# Side-chain changes in a nanobody against a Corynebacterium NUDIX protein

The target, a NUDIX domain-containing protein from Corynebacterium: MSAEAMRQRVSVDTHRQLYAVQADAAALERAAAAGARLCGPSDPEFWEGSIAGEGELLRALALVKSKASTHFHPADGSALDYAADSARARGSSGWVFPRIDPAVIGVVELQNQHRILVGRNAQRSQYFSLIAGYVEPGESIEAAFVREVLEETGRRLDEVRYVSSQPWPLSGSLMLGMYGTTADVEAHCATDNELRETRWVSASDIREQRFPQPRVGSIAHSMMHAWAAGRLFEALRASTTRTQP

The starting binder, a 126-residue nanobody: EVQLLESGGGEVQPGGSLRLSCAASGFTRRFLYMSWYRQAPGKQREWVSTISLFLDPYYAESVKGRFTISRDNAKNTLYLQMSSLRAEDTAVYYCAAIGPLSQGVKIKQEDDYDYWGQGTLVTVKP

This is the structural model for those sequences.
């Protein structure tokens, strides 16, 4: 299959034509020999330099992966016919578009204690992250965050606010950053055992790296450090401020 | 509760074949990565193979051409077809997975994995 048959436009305006392609290993080796930088979503270089500031890279990854993995119409099993530079496709029952699944992830702050809740998966040996989970059918992002925190940690949230979002095309997700508070130092109820350990951490614990943390570039890392710096809602306020000036 | 359960291990003659399976339960979505690791007696656990949610396979150099990783996303099950087995392939083989919301992970770094199975023993007779 030629590189042109797998090409996908990623530019969001008409002033430039940027394309992404799916390439096999031989094509990647030729590109590297020709001077292209090679990195993947599992490499630290990708996270440290690219994903935080590269909306077109995230779009490229989402569209190419969607096109490469979606070959049949879900309603009837018919083969999909992709337009040459489009991620939408047509089967016998109509159009199919790239899927985006919303998921919440967020800071849970202990009231009057200036500490936030972090959790470690039951089998993960190293790092802690924020509480996260998918939005269920019929659920608002606020309700999803309340539910996920209760299910995973047993804590009840008293207030919930949206902070910011980040696309995560490797799993077809949209990560929705949330904030909530709780009075519950300990679990109020039984949990779903998804987390092996939860821990309350301070701003200095975060800044001084006193526990293993998510990698730079992730929304969890960004939100933890923004909270520790007293700037969590400046990112949200910056979005709101764009409509004010 | 997420659980990974390996099966298919056993004793085999050199040059023989085995198919390992890893069934995931308690997880309603698809893992971003599913992997096989192995630990030979007296050695550190080492990465063997990974397959992405989009079915892109990756292999350690020592197993390339002999092992084939696959996954069935509908059954949430990971497979490893091993052929041309050698004495040095004797190890406990572990299933491991990274969740779809995990970011910035390295597939060859065992500490980045969210879930682990208990392992299944593969013995290649001398």
């Amino acid at each position: 299959m030629s590189a042109e048959a797998m090409r996908q436009r990623v530019s969001v305006d008409t002033h430039r034509q940027l394309y992404a392609v799916q390439a096999d290993a031989a094509a990647l080796e030729r590109a590297a020999a020709a001077g292209a930088r090679l990195c993947g979503p599992s490499d630290p270089e990708f996270w440290e330099g690219s994903i935080a500031g590269e909306g077109e890279l995230l779009r490229a990854l989402a569209l190419v992966k969607s096109k490469a993995s979606t070959h049949f119409h879900p309603a009837d099993g018919s083969a999909l016919d992709y337009a040459a530079d489009s991620a939408r496709a047509r089967g016998s029952s109509g159009w199919v578009f790239p899927r985006i699944d919303p998921a919440v992830i967020g800071v849970v702050e202990l009231q009057n204690q200036h500490r936030i809740l972090v959790g470690r998966n039951a089998q993960r040996s190293q790092y802690f992250s924020l509480i996260a989970g998918y939005v269920e059918p019929g659920e608002s992002i606020e309700a999803a965050f309340v539910r996920e925190v209760l299910e995973e940690t047993g804590r009840r949230l008293d207030e919930v606010r949206y902070v910011s979002s980040q696309p995560w095309p490797l799993s077809g997700s949209l990560m929705l950053g949330m904030y909530g508070t709780t009075a519950d130092v300990e679990a109020h109820c039984a949990t779903d055992n998804e987390l092996r350990e939860t821990r309350w951490v301070s701003a200095s614990d975060i800044r001084e790296q006193r526990f293993p943390q998510p990698r730079v570039g992730s929304i969890a890392h960004s939100m933890m450090h923004a909270w520790a710096a007293g700037r969590l809602f400046e990112a949200l306020r910056a979005s709101t401020t764009r409509t004010q000036p | 509760e997420v659980q990974l359960l390996e099966s298919g291990g056993g004793e085999v003659q050199p040059g023989g074949s085995l198919r390992l399976s890893c069934a995931a339960s308690g997880f309603t979505r698809r893992f971003l990565y599913m992997s096989w690791y192995r630990q030979a007696p007296g050695k550190q656990r080492e990465w063997v193979s990974t397959i992405s949610l989009f079915l892109d396979p990756y292999y350690a150099e020592s197993v390339k051409g002999r092992f084939t990783i696959s996954r069935d996303n509908a059954k949430n099950t990971l497979y490893l077809q091993m052929s041309s087995l050698r004495a040095e392939d004797t190890a406990v083989y572990y299933c491991a997975a990274i969740g779809p919301l995990s970011q910035g992970v390295k597939i060859k770094q065992e500490d980045d994995y969210d879930y682990w199975g208990q392992g299944t023993l593969v013995t290649v007779k001398p």

At the starting site, the binder's CDR3 loop lies against target strand residues including Tyr134, Trp168 and Met175, and reaches the loops bearing Arg124 and Arg215. CDR1 meets target Asp101 and Leu170, while CDR2 faces Lys65 on a target helix. Numbering is sequential along each chain and follows no antibody scheme.

However plausible they seem, all structures and binding effects here are computed, not measured.

## Round 1: p.Arg29Trp + p.Gln103Val + p.Asp111Lys

Q: How does p.Arg29Trp + p.Gln103Val + p.Asp111Lys alter affinity for the target?

A: It probably lowers it, so the start remains the running best. In CDR1, Arg29 forms a salt bridge with target Asp101. In CDR3, Gln103 hydrogen-bonds to target Gln166 and the Ile219 backbone, and Asp111 rests against target Gln126. Losing this polar chemistry may be costly, but the variant cannot be placed reliably, and no single change can be blamed.

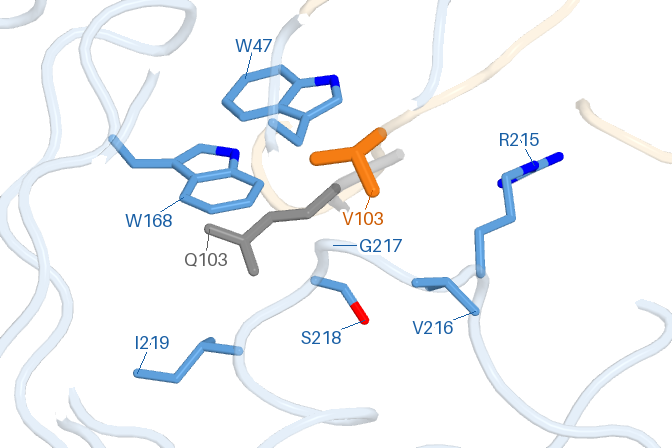
Close-up of p.Gln103Val, old side chain gray and new orange, with target residues including Trp168, Ser218 and Ile219 in blue. Dashes in these pictures mark polar contacts in a single prediction; some don't hold up in repeat predictions, and the text doesn't count them.

## Round 2: p.Leu32Tyr

Q: Would p.Leu32Tyr strengthen the binder's grip?

A: No, the predicted grip weakens. Leu32 in CDR1 makes a hydrophobic contact with target Leu170. Tyrosine may be too bulky or polar for that spot, though there is no dependable model of its contacts.

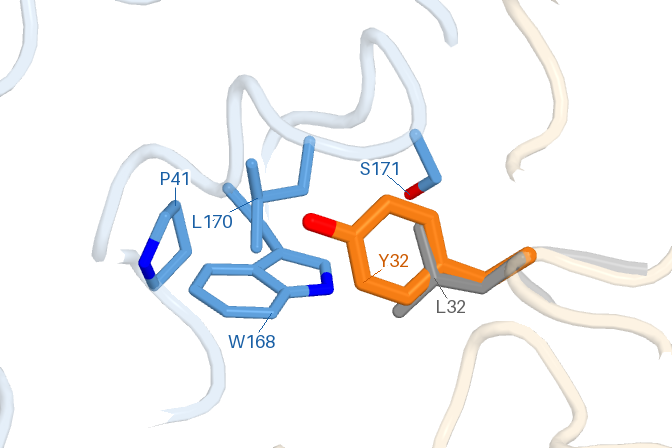
The p.Leu32Tyr variant laid onto the earlier pose, with target Pro41, Trp168, Leu170 and Ser171.

## Round 3: p.Asp111Ile

Q: What happens to binding when the binder carries p.Asp111Ile?

A: Binding probably deteriorates. Asp111 in CDR3 lies against target Gln126, a polar loop residue that may suit a carboxylate better than a branched hydrocarbon. How this variant sits on the target is uncertain.

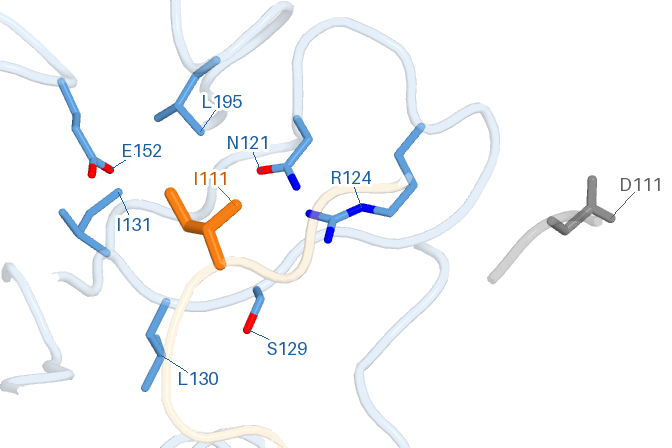
The p.Asp111Ile variant laid onto the earlier pose, with target residues including Asn121, Arg124 and Ser129.

## Round 4: p.Lys108Asp

Q: Could you help me check whether the p.Lys108Asp version binds better than the running best?

A: Yes, it is predicted to be the better binder, and it becomes the running best. Lys108 in CDR3 has no lasting target contact, and aspartate only grazes target Ser42. So light a touch explains little, although the charge reversal may matter.

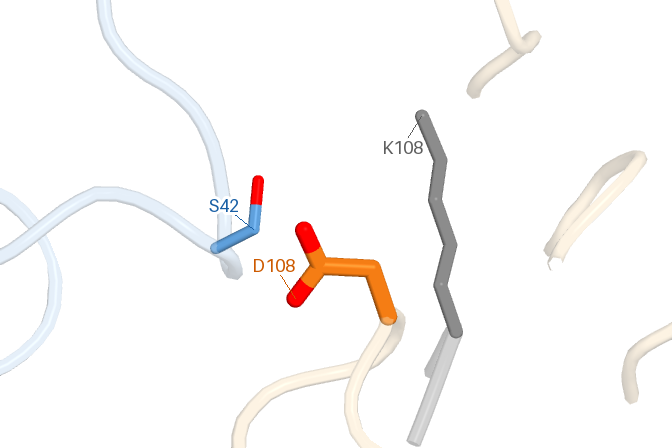
Close-up of p.Lys108Asp with target Ser42.

## Round 5: p.Asp56Leu + p.Ser102Phe + p.Gln103Tyr

Q: With p.Asp56Leu + p.Ser102Phe + p.Gln103Tyr, is binding lost, preserved or gained?

A: Predicted binding declines sharply. In the running best, CDR2's Asp56 pairs with target Lys65, while CDR3's Ser102 and Gln103 both engage target Trp168. Leucine cannot keep the salt bridge, and adjacent aromatic rings may crowd the loop. No trustworthy bound arrangement emerges, and the effects cannot be separated.

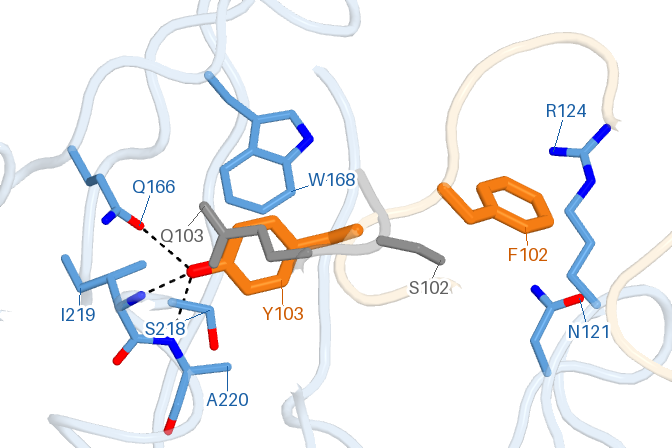
Close-up of p.Ser102Phe + p.Gln103Tyr with target residues including Gln166, Trp168 and Ser218.

## Round 6: p.Leu53Asp

Q: Does p.Leu53Asp give better affinity than the running best has?

A: Yes, computed affinity is better, and the change is carried forward with Asp108. Leu53 in CDR2 leans on target Ser171, whereas aspartate forms a salt bridge with target Lys65, a likely source of the gain.

CDR3 also shifts, which may contribute. Binder Ser102 and Gln103 trade their contacts with target Trp168 for hydrogen bonds to Tyr127, and Gln103 leaves target Gln166 and meets Ile105.

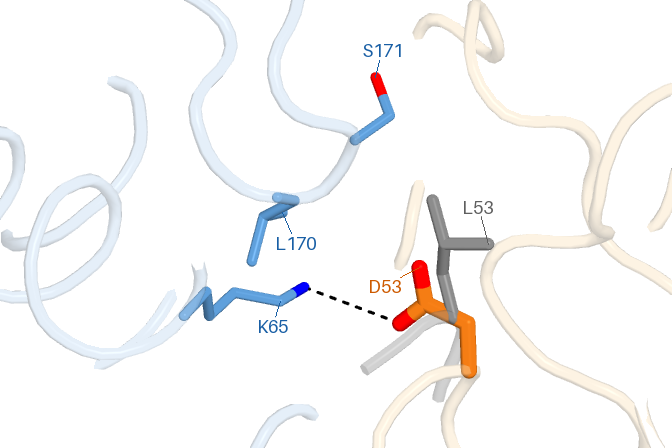
Close-up of p.Leu53Asp with target Lys65, Leu170 and Ser171.

## Round 7: p.Asp108Phe

Q: How does p.Asp108Phe affect affinity?

A: It probably lowers it, so Asp108 stays. Either side chain rests against target Ser42, but with phenylalanine, binder Gln103 loses its packing against target Tyr127 and binder Val105 leaves target Leu170. Aspartate outranks both lysine and phenylalanine here, suggesting a preference for small size or negative charge.

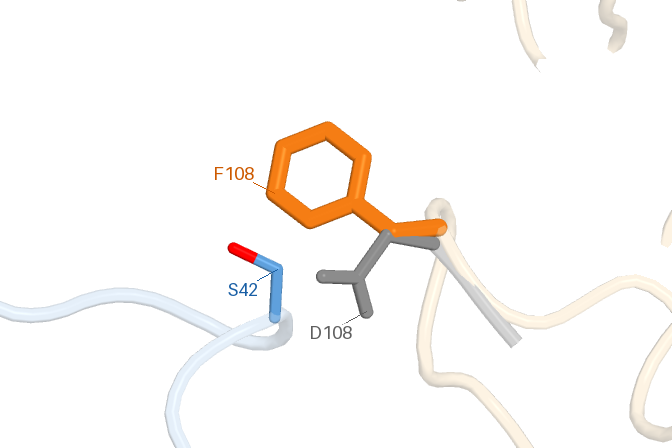
Close-up of p.Asp108Phe with target Ser42.

## Round 8: p.Pro100Thr

Q: Would p.Pro100Thr tighten the binder's hold on the target?

A: No, the modelled hold is far weaker. Pro100 in CDR3 sits against target Tyr134, with backbone hydrogen bonds to Trp168 and Ser171. Threonine keeps the Ser171 bond and hydrogen-bonds to Tyr134, but gives up the ring packing and the Trp168 bond. Binder Gln103 also loses its backbone bond to target Arg215. Proline's rigidity plausibly organizes the loop.

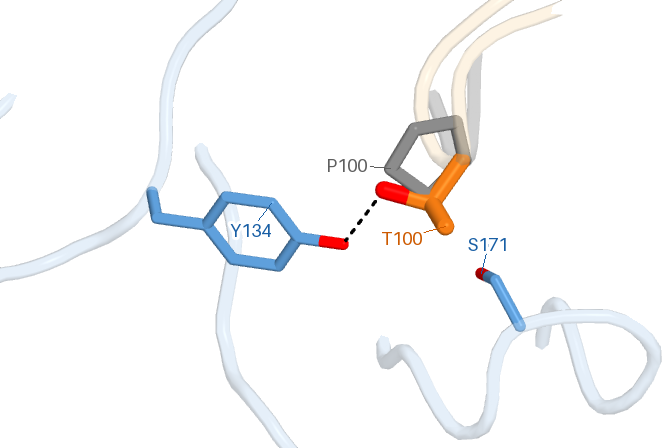
Close-up of p.Pro100Thr with target Tyr134 and Ser171.

## Round 9: p.Gly104Pro

Q: What becomes of binding when the binder carries p.Gly104Pro?

A: It is expected to deteriorate. The backbone hydrogen bond at this CDR3 position switches from target Tyr127 to Arg215. Binder Ser102 and Gln103 also lose their bonds to Tyr127, and Gln103 returns to target Gln166 and Trp168. Glycine may permit a backbone shape that proline forbids.

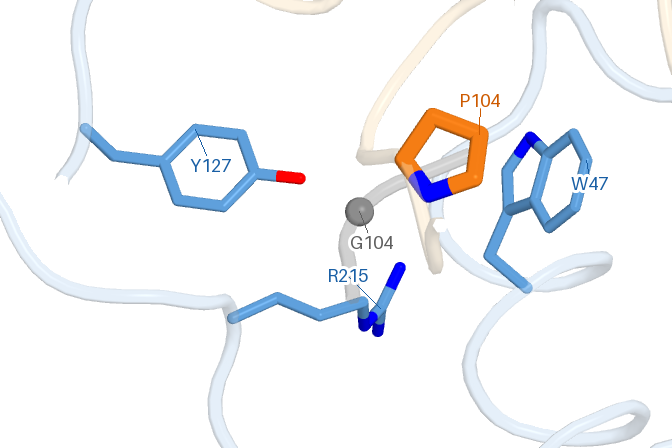
Close-up of p.Gly104Pro with target Trp47, Tyr127 and Arg215.

## Round 10: p.Tyr33Arg

Q: Help me check this one: is the p.Tyr33Arg version a better binder than the running best?

A: No, it is predicted to be a much poorer one. Tyr33 in CDR1 lies against target Pro41, while arginine finds no stable partner. Binder Tyr58 and Ile107 lose touch with Pro41 too. Aromatic rings pack well against proline, and a flexible, charged side chain may unsettle the whole cluster.

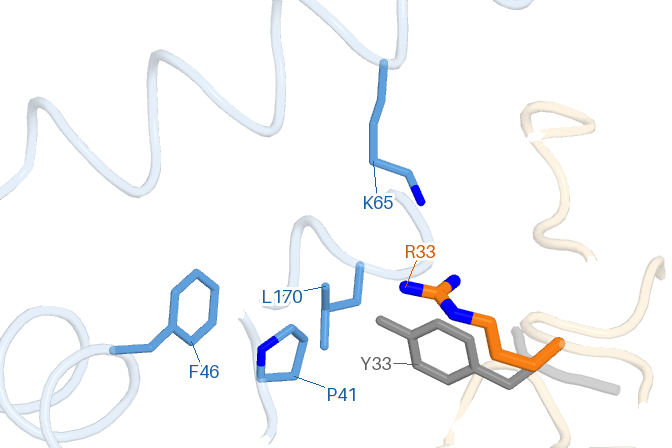
Close-up of p.Tyr33Arg with target Pro41, Phe46, Lys65 and Leu170.

## Round 11: p.Lys106Asp

Q: With p.Lys106Asp, is binding gained, preserved or lost?

A: Computed binding declines. Lys106 in CDR3 lies against target Arg215 despite their like charges, yet aspartate forms no salt bridge there and settles against target Ser42. Binder Tyr33, Tyr58 and Ile107 lose target Pro41 as Val105 takes it up. That rearrangement may outweigh any relief from repulsion.

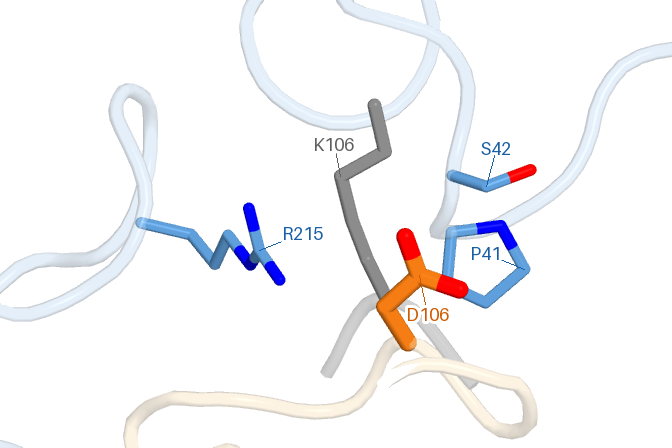
Close-up of p.Lys106Asp with target Pro41, Ser42 and Arg215.

## Round 12: p.Gln103Glu

Q: Does p.Gln103Glu give this binder better affinity than the running best?

A: No, predicted affinity is poorer. Gln103 in CDR3 nestles among target Ile105, Tyr127, Pro214, Ser218 and Ala220. Glutamate keeps most of that packing and gains a hydrogen bond to target Ser129, but loses those to Tyr127 and the Ala220 backbone. A neutral amide may suit this partly nonpolar pocket because burying a charge is costly.

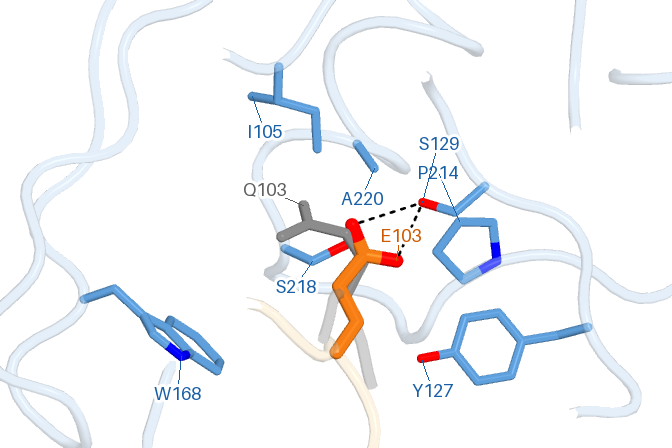
Close-up of p.Gln103Glu with target residues including Tyr127, Ser129, Pro214 and Ala220.

## Round 13: p.Lys106Gly

Q: How does p.Lys106Gly alter affinity for the target?

A: It probably leaves it about unchanged, and the running best keeps Lys106. Glycine just brushes target Ser42, shedding both the packing and the repulsion at target Arg215, which may cancel. Binder Tyr33 and Tyr58 lose target Pro41 here too, so those losses alone cannot explain the result with aspartate.

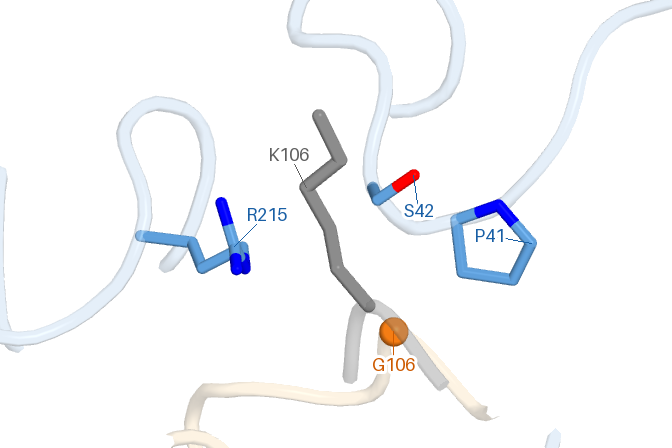
Close-up of p.Lys106Gly with target Pro41, Ser42 and Arg215.

## Round 14: p.Leu32Ile + p.Phe54Asp + p.Tyr58Phe

Q: Would p.Leu32Ile + p.Phe54Asp + p.Tyr58Phe strengthen the grip?

A: Yes, predicted binding strengthens, and all three changes join the running best. In CDR2, Phe54 lies across target Lys65, Ala68 and Ser69, whereas Asp54 forms a salt bridge with Lys65. In CDR1, Ile32 keeps target Leu170 and adds Ser171. Binder Phe58 lacks tyrosine's contact with target Pro41. The added charge pairing is an appealing explanation, but none of these changes is tested alone.

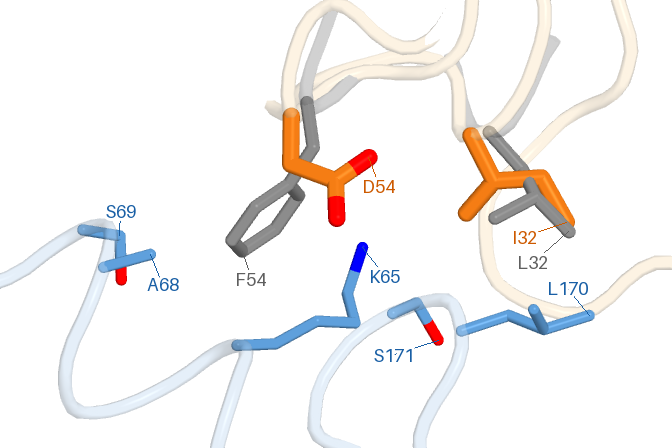
Close-up of p.Leu32Ile + p.Phe54Asp with target Lys65, Ala68, Ser69, Leu170 and Ser171.

## Round 15: p.Asp54Lys + p.Tyr113Asp + p.Asp114Arg

Q: What happens to binding with p.Asp54Lys + p.Tyr113Asp + p.Asp114Arg?

A: It probably deteriorates greatly. Binder Asp54 pairs with target Lys65; in CDR3, Tyr113 skims target Arg124 and Ser125, and Asp114 hydrogen-bonds to target Asn121. New positive charges may be repelled by the target's Lys65 and Arg124, but the variant has no reliable placement, and each change's share is unknown.

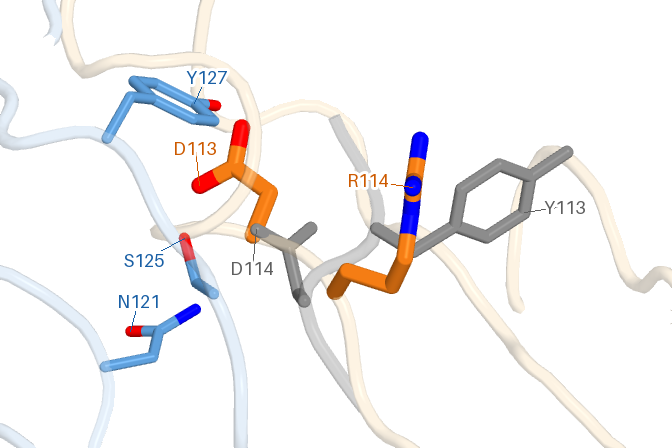
Close-up of p.Tyr113Asp + p.Asp114Arg laid onto the earlier pose, with target Asn121, Ser125 and Tyr127.

## Round 16: p.Ile32Leu + p.Phe58Tyr + p.Lys106Ser

Q: Would you check with me whether p.Ile32Leu + p.Phe58Tyr + p.Lys106Ser makes a better binder than the running best?

A: It is predicted to make a poorer one, so the running best stands. Binder Leu32 keeps target Leu170 but loses Ser171, and neither ring at binder position 58 holds a steady target contact. Binder Ser106 replaces lysine's packing against target Ser42 and Arg215 with a hydrogen bond to Arg215, while binder Pro100 loses its backbone bond to target Trp168. The losses may outweigh the new bond, though the cause is not isolated.

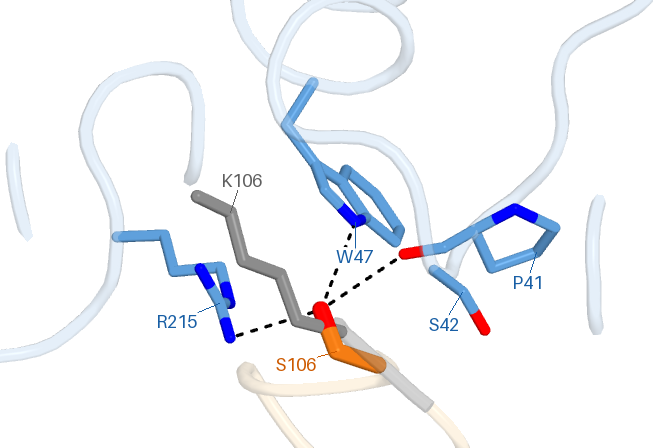
Close-up of p.Lys106Ser with target Pro41, Ser42, Trp47 and Arg215.

## The overall best design

The design from round 14 ranks highest, carrying p.Leu32Ile + p.Leu53Asp + p.Phe54Asp + p.Tyr58Phe + p.Lys108Asp. It is predicted to bind far better than the start, with moderate confidence in its modelled interface.

Its sequence: EVQLLESGGGEVQPGGSLRLSCAASGFTRRFIYMSWYRQAPGKQREWVSTISDDLDPFYAESVKGRFTISRDNAKNTLYLQMSSLRAEDTAVYYCAAIGPLSQGVKIDQEDDYDYWGQGTLVTVKP

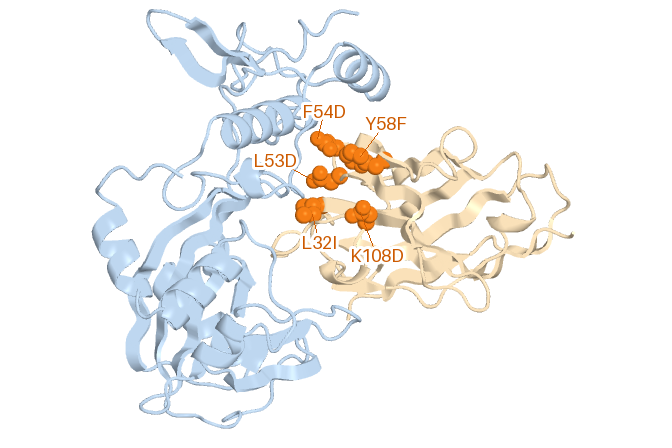
The whole final complex, target pale blue and binder pale orange, with side chains that differ from the start as orange spheres.

## What this target wants from a binder

The predictions favor a CDR3 with its central shape preserved: rigid Pro100 against target Tyr134, hydrophobic Leu101 against target Ala103, Gly133, Tyr134 and Met175, neutral Gln103 in its pocket, and flexible Gly104 beside target Tyr127. Farther along the binder loop, they favor aspartate at 108 and 111.

They also favor acidic side chains at binder positions 53 and 54, facing target Lys65, with the cleaner evidence at 53. In CDR1, the preferred design keeps Arg29 opposite target Asp101, an aliphatic residue at 32 against target Leu170, and tyrosine at 33.

The predictions argue against tyrosine at binder position 32, arginine at 33, threonine at 100, glutamate at 103 and proline at 104. Less directly, they discourage paired aromatics at 102 and 103 and positive charges at 54 and 114. Negative charge does not help everywhere: at binder position 106, even beside target Arg215, glycine is tolerated but aspartate lowers predicted binding.